Interviewer: A leucine juts from a short helix beside an exposed strand edge in our target, a TonB C-terminal domain-containing protein from Burkholderia.

The target sequence is: MPAATAGERPDDTTPHAMPDAGQTRVESPVSAAPAQPRFVAHPECALVTPDYPPQSLRTGEHGTALVELETDAAGRVIAARVVTGSGYPRLDAAAREAALASRCAPYLENGVRSPMRARVPITFNLDE

The starting minibinder is: NKEEFIYLAKRNIGKTSILRGKEYYVYNVQRYVDEEAEYIPVSLFDYEKGQWVVWRFLLRRRR

Backbone model:
């Protein structure tokens, strides 16, 4: 008779509640080291190109912004910042937005998907 | 010559191609027109330099 009631103990394993605390271990303490995802020199990313800012076209602004992007383990770009500006805030903003909108192939380290960081130059040129 | 660049880039969107003697991956070719000019931005990855580059071709401009 007590054994039958013990069979209901699996309520802990009957997760109707999607807010399973176990699911929150996506950031398990074991991953305390991933505060800095690995730096990758040659990321495989598809650029989603923003428009060249119209004011930059009229004033002849051009240059290169060095953008650091960070992806999650699936290759989604989750953060981007300009490390070295082009000299023009409009171009820098466009470059950052392009990096954020880009998508990268999942980075594999020893066969395991891993987040990563990369620095990519984005160059705006006019060919007259 | 720039017209050839644009033409070849359009034919190779989503592919690696040789353009002006260099190897590029072609992401996109777009077109913008305003009262000042007509532009063809070509978005590429330059394998040799390892960088994204947008070449803005100017087809028409005013002085």
């Amino acid at each position: 008779m007590p054994a039958a009631t013990a069979g209901e103990r699996p309520d802990d394993t009957t997760p109707h509640a999607m807010p399973d605390a176990g699911q929150t271990r996506v950031e398990s303490p074991v991953s305390a080291a991933p505060a800095q995802p690995r730096f990758v020199a040659h990321p495989e990313c598809a650029l989603v190109t923003p428009d060249y800012p119209p004011q930059s076209l009229r004033t002849g602004e051009h240059g290169t912004a060095l953008v650091e992007l960070e992806t999650d383990a699936a290759g989604r770009v989750i953060a981007a910042r300009v490390v070295t500006g082009s000299g023009y805030p409009r171009l820098d903003a466009a470059a950052r937005e392009a990096a954020l909108a880009s998508r990268c192939a999942p980075y594999l380290e020893n066969g395991v998907r891993s987040p990563m960081r990369a620095r990519v130059p984005i160059t705006f040129n006019l060919d007259e | 010559n720039k017209e050839e660049f644009i033409y070849l880039a359009k034919r190779n969107i989503g592919k690696t191609s040789i353009l002006r003697g260099k190897e590029y991956y072609v992401y996109n070719v777009q077109r913008y027109v305003d009262e000042e000019a007509e532009y063809i931005p070509v978005s590429l990855f330059d394998y040799e330099k390892g960088q994204w580059v947008v070449w803005r071709f100017l087809l028409r401009r005013r002085r």

How do they meet?

Designer: Binder residues 52 to 58 pair along the target's backbone from Thr123 to Asp127, while binder Tyr39 and Arg56 rest against that leucine, Leu57. All structures and outcomes here are computed, with no experimental check. Each mutant is compared with the template, the best binder so far.

Interviewer: What does Gln30His/Tyr39Gly/Trp52Tyr do?

Designer: Gln30 grazes target Thr49 and Asp51, Tyr39 covers Leu57, and Trp52 lies against Cys45, Leu47 and Val120. The mutant is predicted to bind far worse, with no reliable placement. Stripping the ring from position 39 may contribute, but the mutations are not separated.

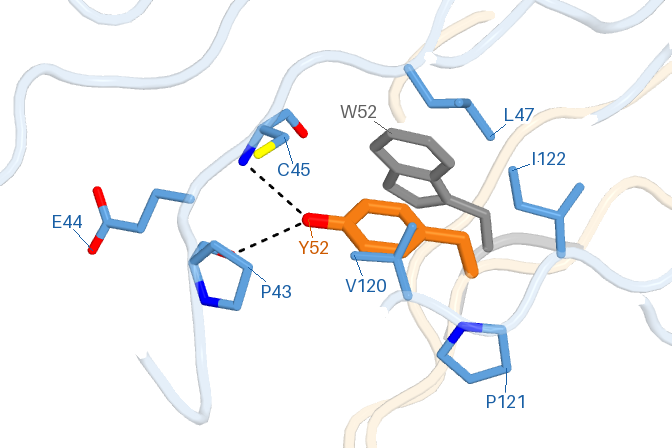
Trp52Tyr is shown near target Cys45, Leu47 and Val120, with the old side chain gray, the new one orange and target residues blue. Only one of the repeated predictions is pictured each time, with dashes for its possible hydrogen bonds; a bond that most other predictions lack is treated as absent in the text.

Interviewer: And Ser43Asn?

Designer: Ser43, on the binder's fourth strand, hydrogen-bonds to target Thr49. Predicted binding is reduced, and the docking becomes uncertain. The larger amide may not fit where a small hydroxyl does.

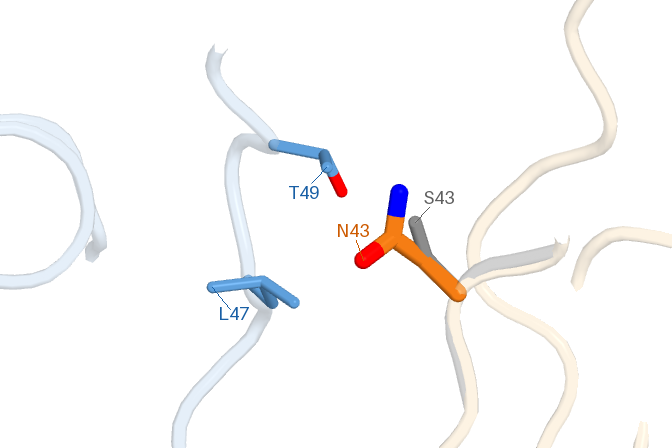
Ser43Asn is overlaid on the template's pose beside target Leu47 and Thr49.

Interviewer: What about Tyr39Arg, on that same strand?

Designer: Replacing the ring that covers target Leu57 is predicted to diminish binding sharply. No dependable arrangement emerges. A flexible, charged chain is probably a poor cover for leucine.

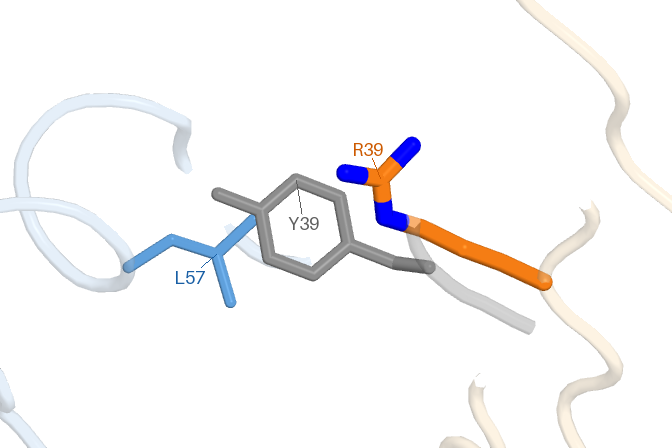
Tyr39Arg appears beside target Leu57.

Interviewer: How does Tyr27Leu/Val54Asn/Leu58Tyr fare?

Designer: Tyr27 touches target Ala46, while Val54 and Leu58 make backbone hydrogen bonds in the strand pairing. It is predicted to bind much worse, with no trustworthy complex. Asparagine favors strands less than valine does, which could weaken the pairing, though any of the three may be responsible.

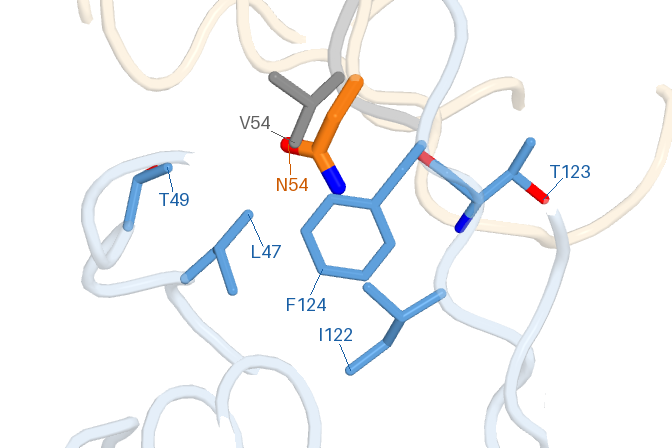
Val54Asn is laid onto the template's pose near target Ile122, Thr123 and Phe124.

Interviewer: And Trp52Tyr alone?

Designer: The tryptophan sits against target Cys45, Leu47 and Val120, its backbone paired with Thr123. Tyrosine is predicted to boost binding, so this becomes the template. It keeps Leu47, Val120 and the pairing, reaches Ile122, and adds hydrogen bonds to the backbones of Cys45 and Pro121. The smaller ring seems to seat better, which points to the other mutations for the earlier triple mutant's loss.

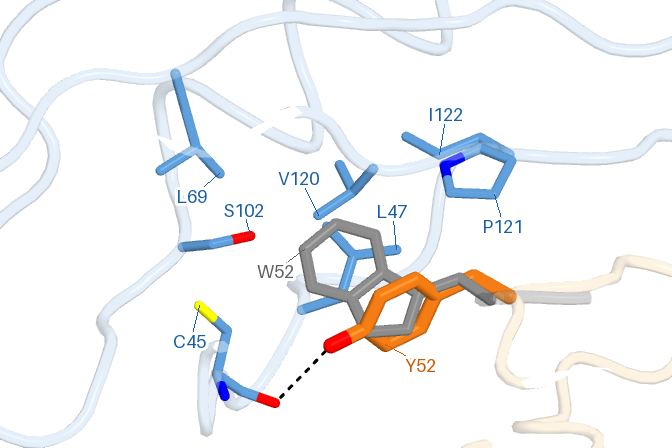
Trp52Tyr is shown among target Cys45, Leu47, Val120 and Ile122.

Interviewer: What happens with Val53Ile/Trp55Lys/Arg62Phe?

Designer: Val53 touches target Thr123 and Asn125, Trp55 spans Asn125 to Asp127, and loop residue Arg62 has no lasting partner. Predicted binding is greatly reduced. The binder has no clear placement, so contacts cannot identify the cause.

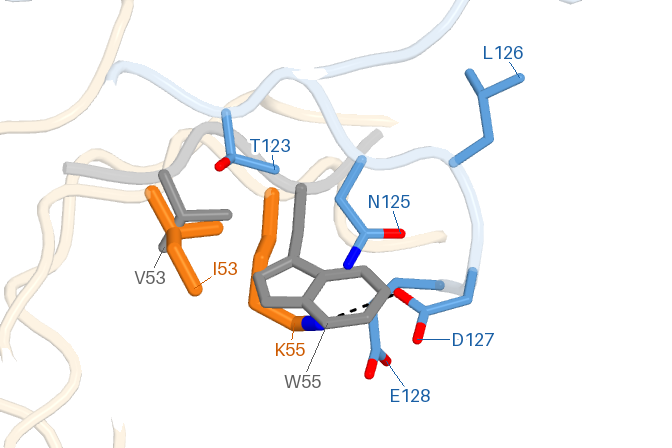
Trp55Lys and Val53Ile appear near target Thr123, Asn125 and Asp127.

Interviewer: And Gln51Asn/Tyr52Trp/Val54Met?

Designer: Gln51 hydrogen-bonds to target Thr123, binder Tyr52 covers the Leu47 patch, and Val54 meets the target's Pro50, Tyr52 and Phe124. This mutant is predicted to bind worse. The shorter Asn51 loses its hydrogen bond, and tryptophan gives up the Cys45 bond and Ile122 contact, although Met54 additionally reaches Asp51. Undoing the earlier gain at position 52 plausibly explains part of it.

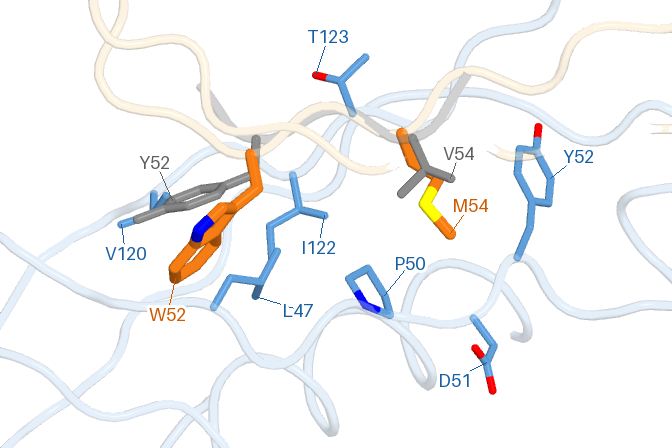
Tyr52Trp and Val54Met are shown with the target's Leu47, Pro50, Tyr52 and Val120.

Interviewer: What does Tyr39Gln give?

Designer: In this template, Tyr39 lies against both Leu57 and Arg58 of the target helix. Glutamine is predicted to diminish binding severely, leaving the docking unresolved. As with arginine, a flexible polar chain apparently cannot replace the flat ring.

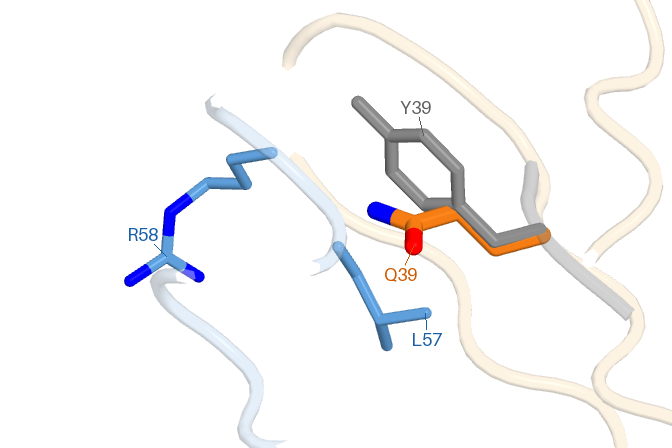
Tyr39Gln is superimposed on the template's pose beside target Leu57 and Arg58.

Interviewer: How about Glu23Leu/Val54Ile?

Designer: Glu23, on the second strand, has no steady contact; Val54 faces the target's Pro50, Tyr52 and Phe124. Predicted binding is improved, and both mutations enter the template. Ile54 keeps the same partners, and Leu23 gains none. An extra carbon may fill that hydrophobic patch while preserving the branching that suits a strand, but neither mutation is isolated.

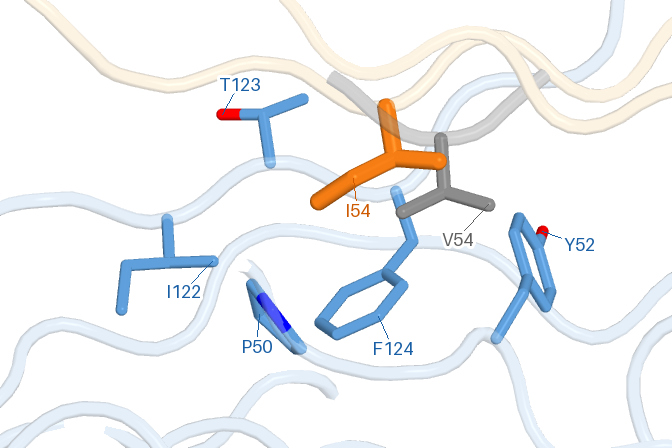
Val54Ile sits near the target's Pro50, Tyr52 and Phe124.

Interviewer: And Thr16Pro?

Designer: Thr16, on the first strand, makes no regular contact with the target. Predicted binding is essentially unchanged, and the template stays. Proline finds no partner either, while binder Lys2 loses a hydrogen bond to the backbone of target Glu128 at little apparent cost.

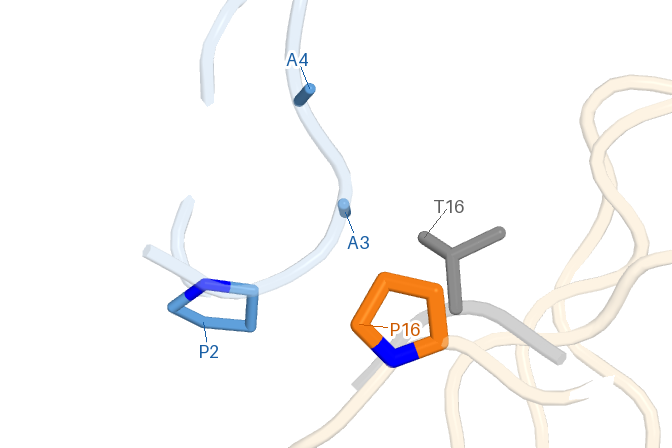
Thr16Pro is drawn with target Pro2, Ala3 and Ala4.

Interviewer: What about Arg56Lys?

Designer: Arg56 reaches from the pairing strand across the target's Tyr52, Leu57 and Leu126, and hydrogen-bonds to Leu57's backbone. The mutant is predicted to bind far worse, without a convincing docked position. Lysine keeps the charge, so arginine's reach and flat, hydrogen-bonding tip are probably what matter.

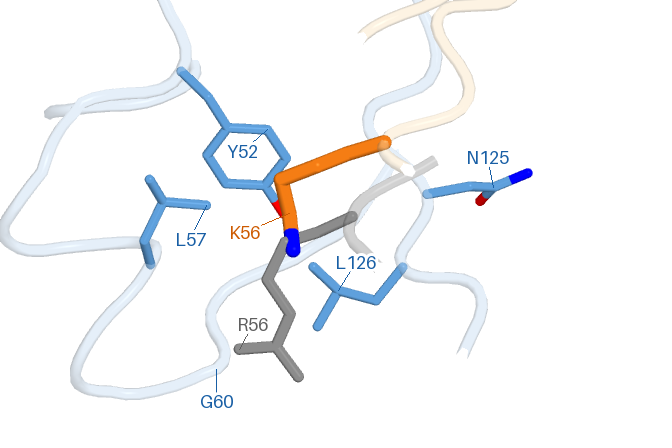
Arg56Lys is shown among the target's Tyr52, Leu57 and Leu126.

Interviewer: And Thr16Ser?

Designer: That threonine has no stable target partner, and with serine predicted binding is about the same, so the template stands. Serine also stays out of contact, and binder Lys2 again loses its bond. Position 16 seems tolerant because it lies outside the interface.

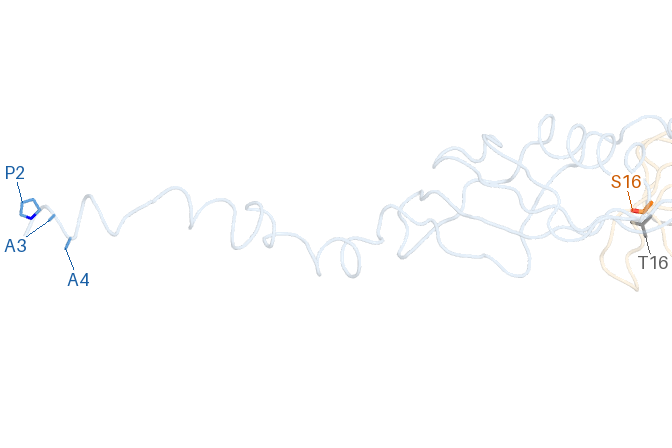
Thr16Ser is drawn with target Pro2, Ala3 and Ala4.

Interviewer: What comes of Pro41Ile/Gly50Glu?

Designer: Pro41 touches the target's Tyr52 and Leu57, while Gly50 has no steady contact. Predicted binding is roughly level, and the pair is not kept. Glu50 hydrogen-bonds to target His42, but Ile41 loses Leu57, and binder Tyr32 and Tyr39 lose Arg58. Gains and losses may cancel.

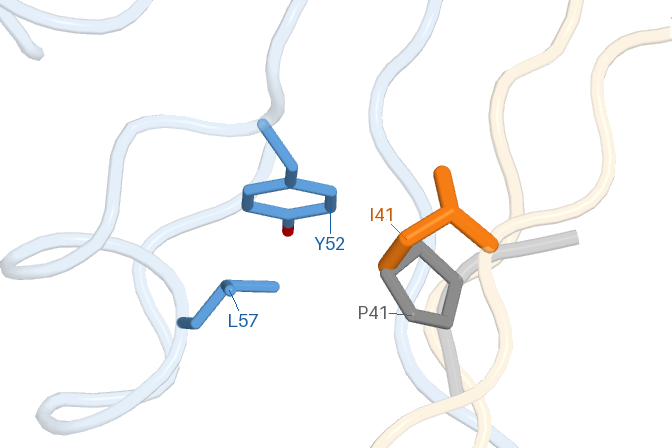
Pro41Ile appears beside the target's Tyr52 and Leu57.

Interviewer: And Arg20Ala/Arg56Lys?

Designer: Arg20 forms a salt bridge from a loop to target Asp127, and Arg56 bonds to Leu57's backbone. Together the mutations are predicted to diminish binding greatly, and the placement is unreliable. Arg56Lys does that alone, so the salt bridge's worth remains unknown.

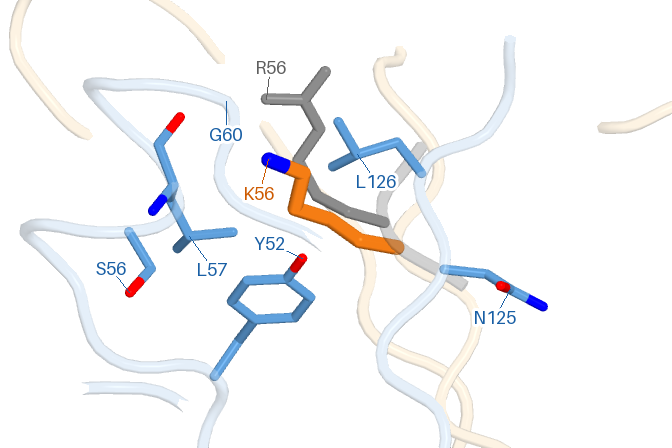
Arg56Lys is shown near the target's Tyr52, Ser56, Leu57 and Leu126.

Interviewer: How does Tyr39Trp do?

Designer: It enlarges the ring lying on target Leu57 and Arg58, and is predicted to bind much worse. Trp39 retains only Leu57, while binder Tyr32 loses Arg58 and Pro41 loses Leu57. The bulk may disturb its neighbors, suggesting that this spot needs tyrosine's size as well as its aromatic face.

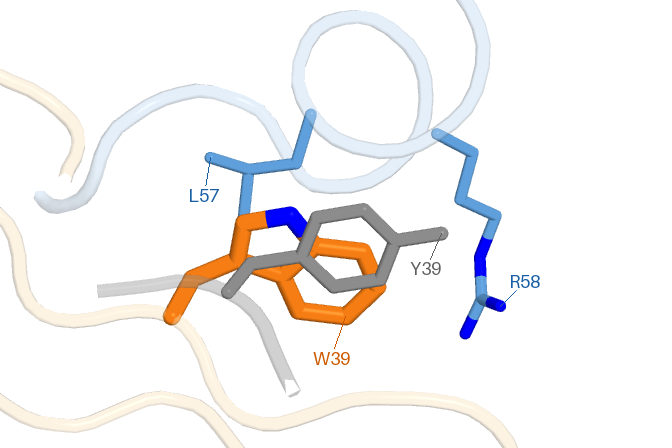
Tyr39Trp appears beside target Leu57 and Arg58.

Interviewer: What about Glu3Tyr/Gln30Lys/Gly50Glu?

Designer: Loop residue Gln30 hydrogen-bonds to target Asp51; the other two lack steady partners. The combination is predicted to boost binding and becomes the template. Lys30 forms a salt bridge with Asp51, Glu50 only brushes His42, and Tyr3, in the binder's helix, makes no lasting contact. Charge pairing is the likeliest reason, though no mutant isolates it.

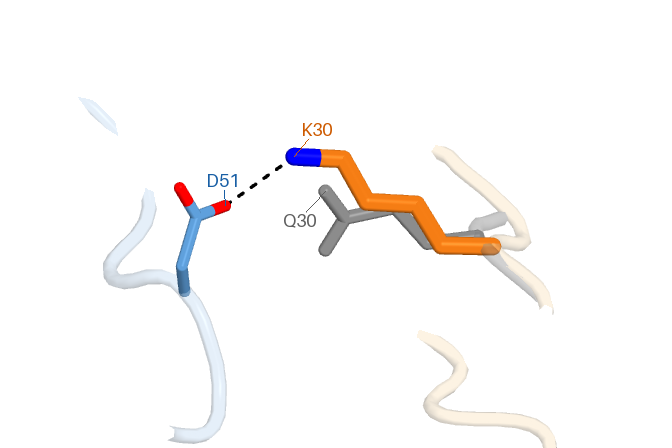
Gln30Lys is shown with target Asp51.

Interviewer: And Trp55Leu?

Designer: Trp55, on the pairing strand, lies along target Asn125, Leu126 and Asp127. This mutant is predicted to bind better and is carried forward. Leucine keeps those partners, although binder Val53 loses touch with Thr123 and Asn125. The large ring seems unnecessary, but the contacts do not explain the gain.

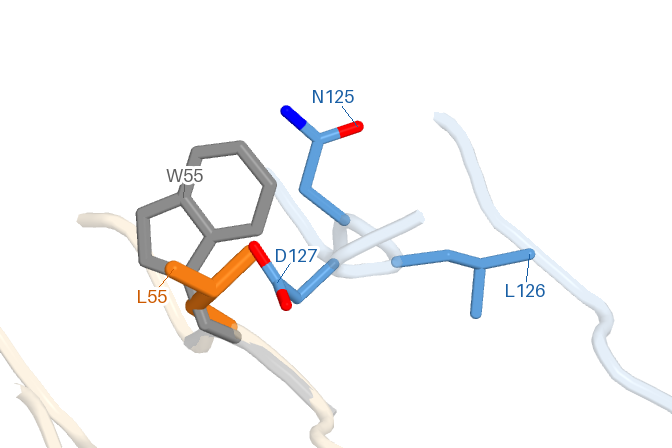
Trp55Leu lies alongside target Asn125, Leu126 and Asp127.

Interviewer: What does Gln51Lys/Tyr52Phe/Leu59Val do?

Designer: Gln51 meets target Pro121 and Thr123, binder Tyr52 covers Leu47 and Val120, and Leu59 has no regular partner. Predicted binding is steeply reduced. Lys51 keeps the Thr123 hydrogen bond, Phe52 trades Val120 for Ile122, Val59 stays free, and binder Asp34 gains a salt bridge to Arg58. These shifts do not explain the drop. The missing hydroxyl might matter, but its Cys45 bond is already absent from this template.

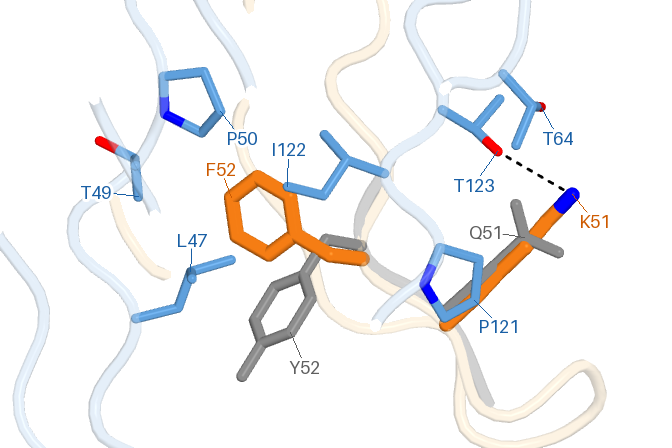
Tyr52Phe and Gln51Lys appear near target Leu47, Pro121, Ile122 and Thr123.

Interviewer: Which design comes out best overall?

Designer: The one carrying Glu3Tyr/Glu23Leu/Gln30Lys/Gly50Glu/Trp52Tyr/Val54Ile/Trp55Leu. It is predicted to bind far better than the start, with a confidently modelled interface.

Its sequence is: NKYEFIYLAKRNIGKTSILRGKLYYVYNVKRYVDEEAEYIPVSLFDYEKEQYVILRFLLRRRR

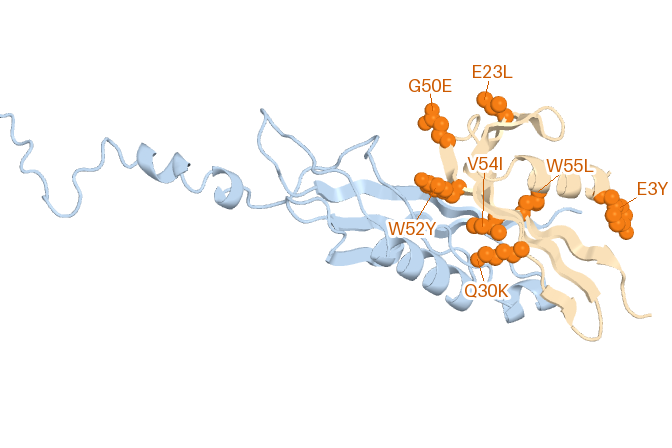
The final complex shows the target in pale blue and the binder in pale orange, with side chains that differ from the start as orange spheres.

Interviewer: So what does this target want from a binder?

Designer: The predictions favor a strand paired with the target's backbone from Thr123 to Asp127. On that strand they favor tyrosine at 52 against target Leu47 and Val120, leucine over tryptophan at 55, and arginine at 56 reaching Leu57's backbone. Next to it, they favor tyrosine at 39 on the target helix and a small serine at 43 against Thr49. Isoleucine at 54 in the hydrophobic patch and lysine at 30 opposite target Asp51 also look favorable, though both arrive with other mutations.

They argue against lysine at 56, asparagine at 43, and flexible polar or oversized side chains at 39. Around target Leu57, preserving charge or aromatic character appears insufficient without the matching shape.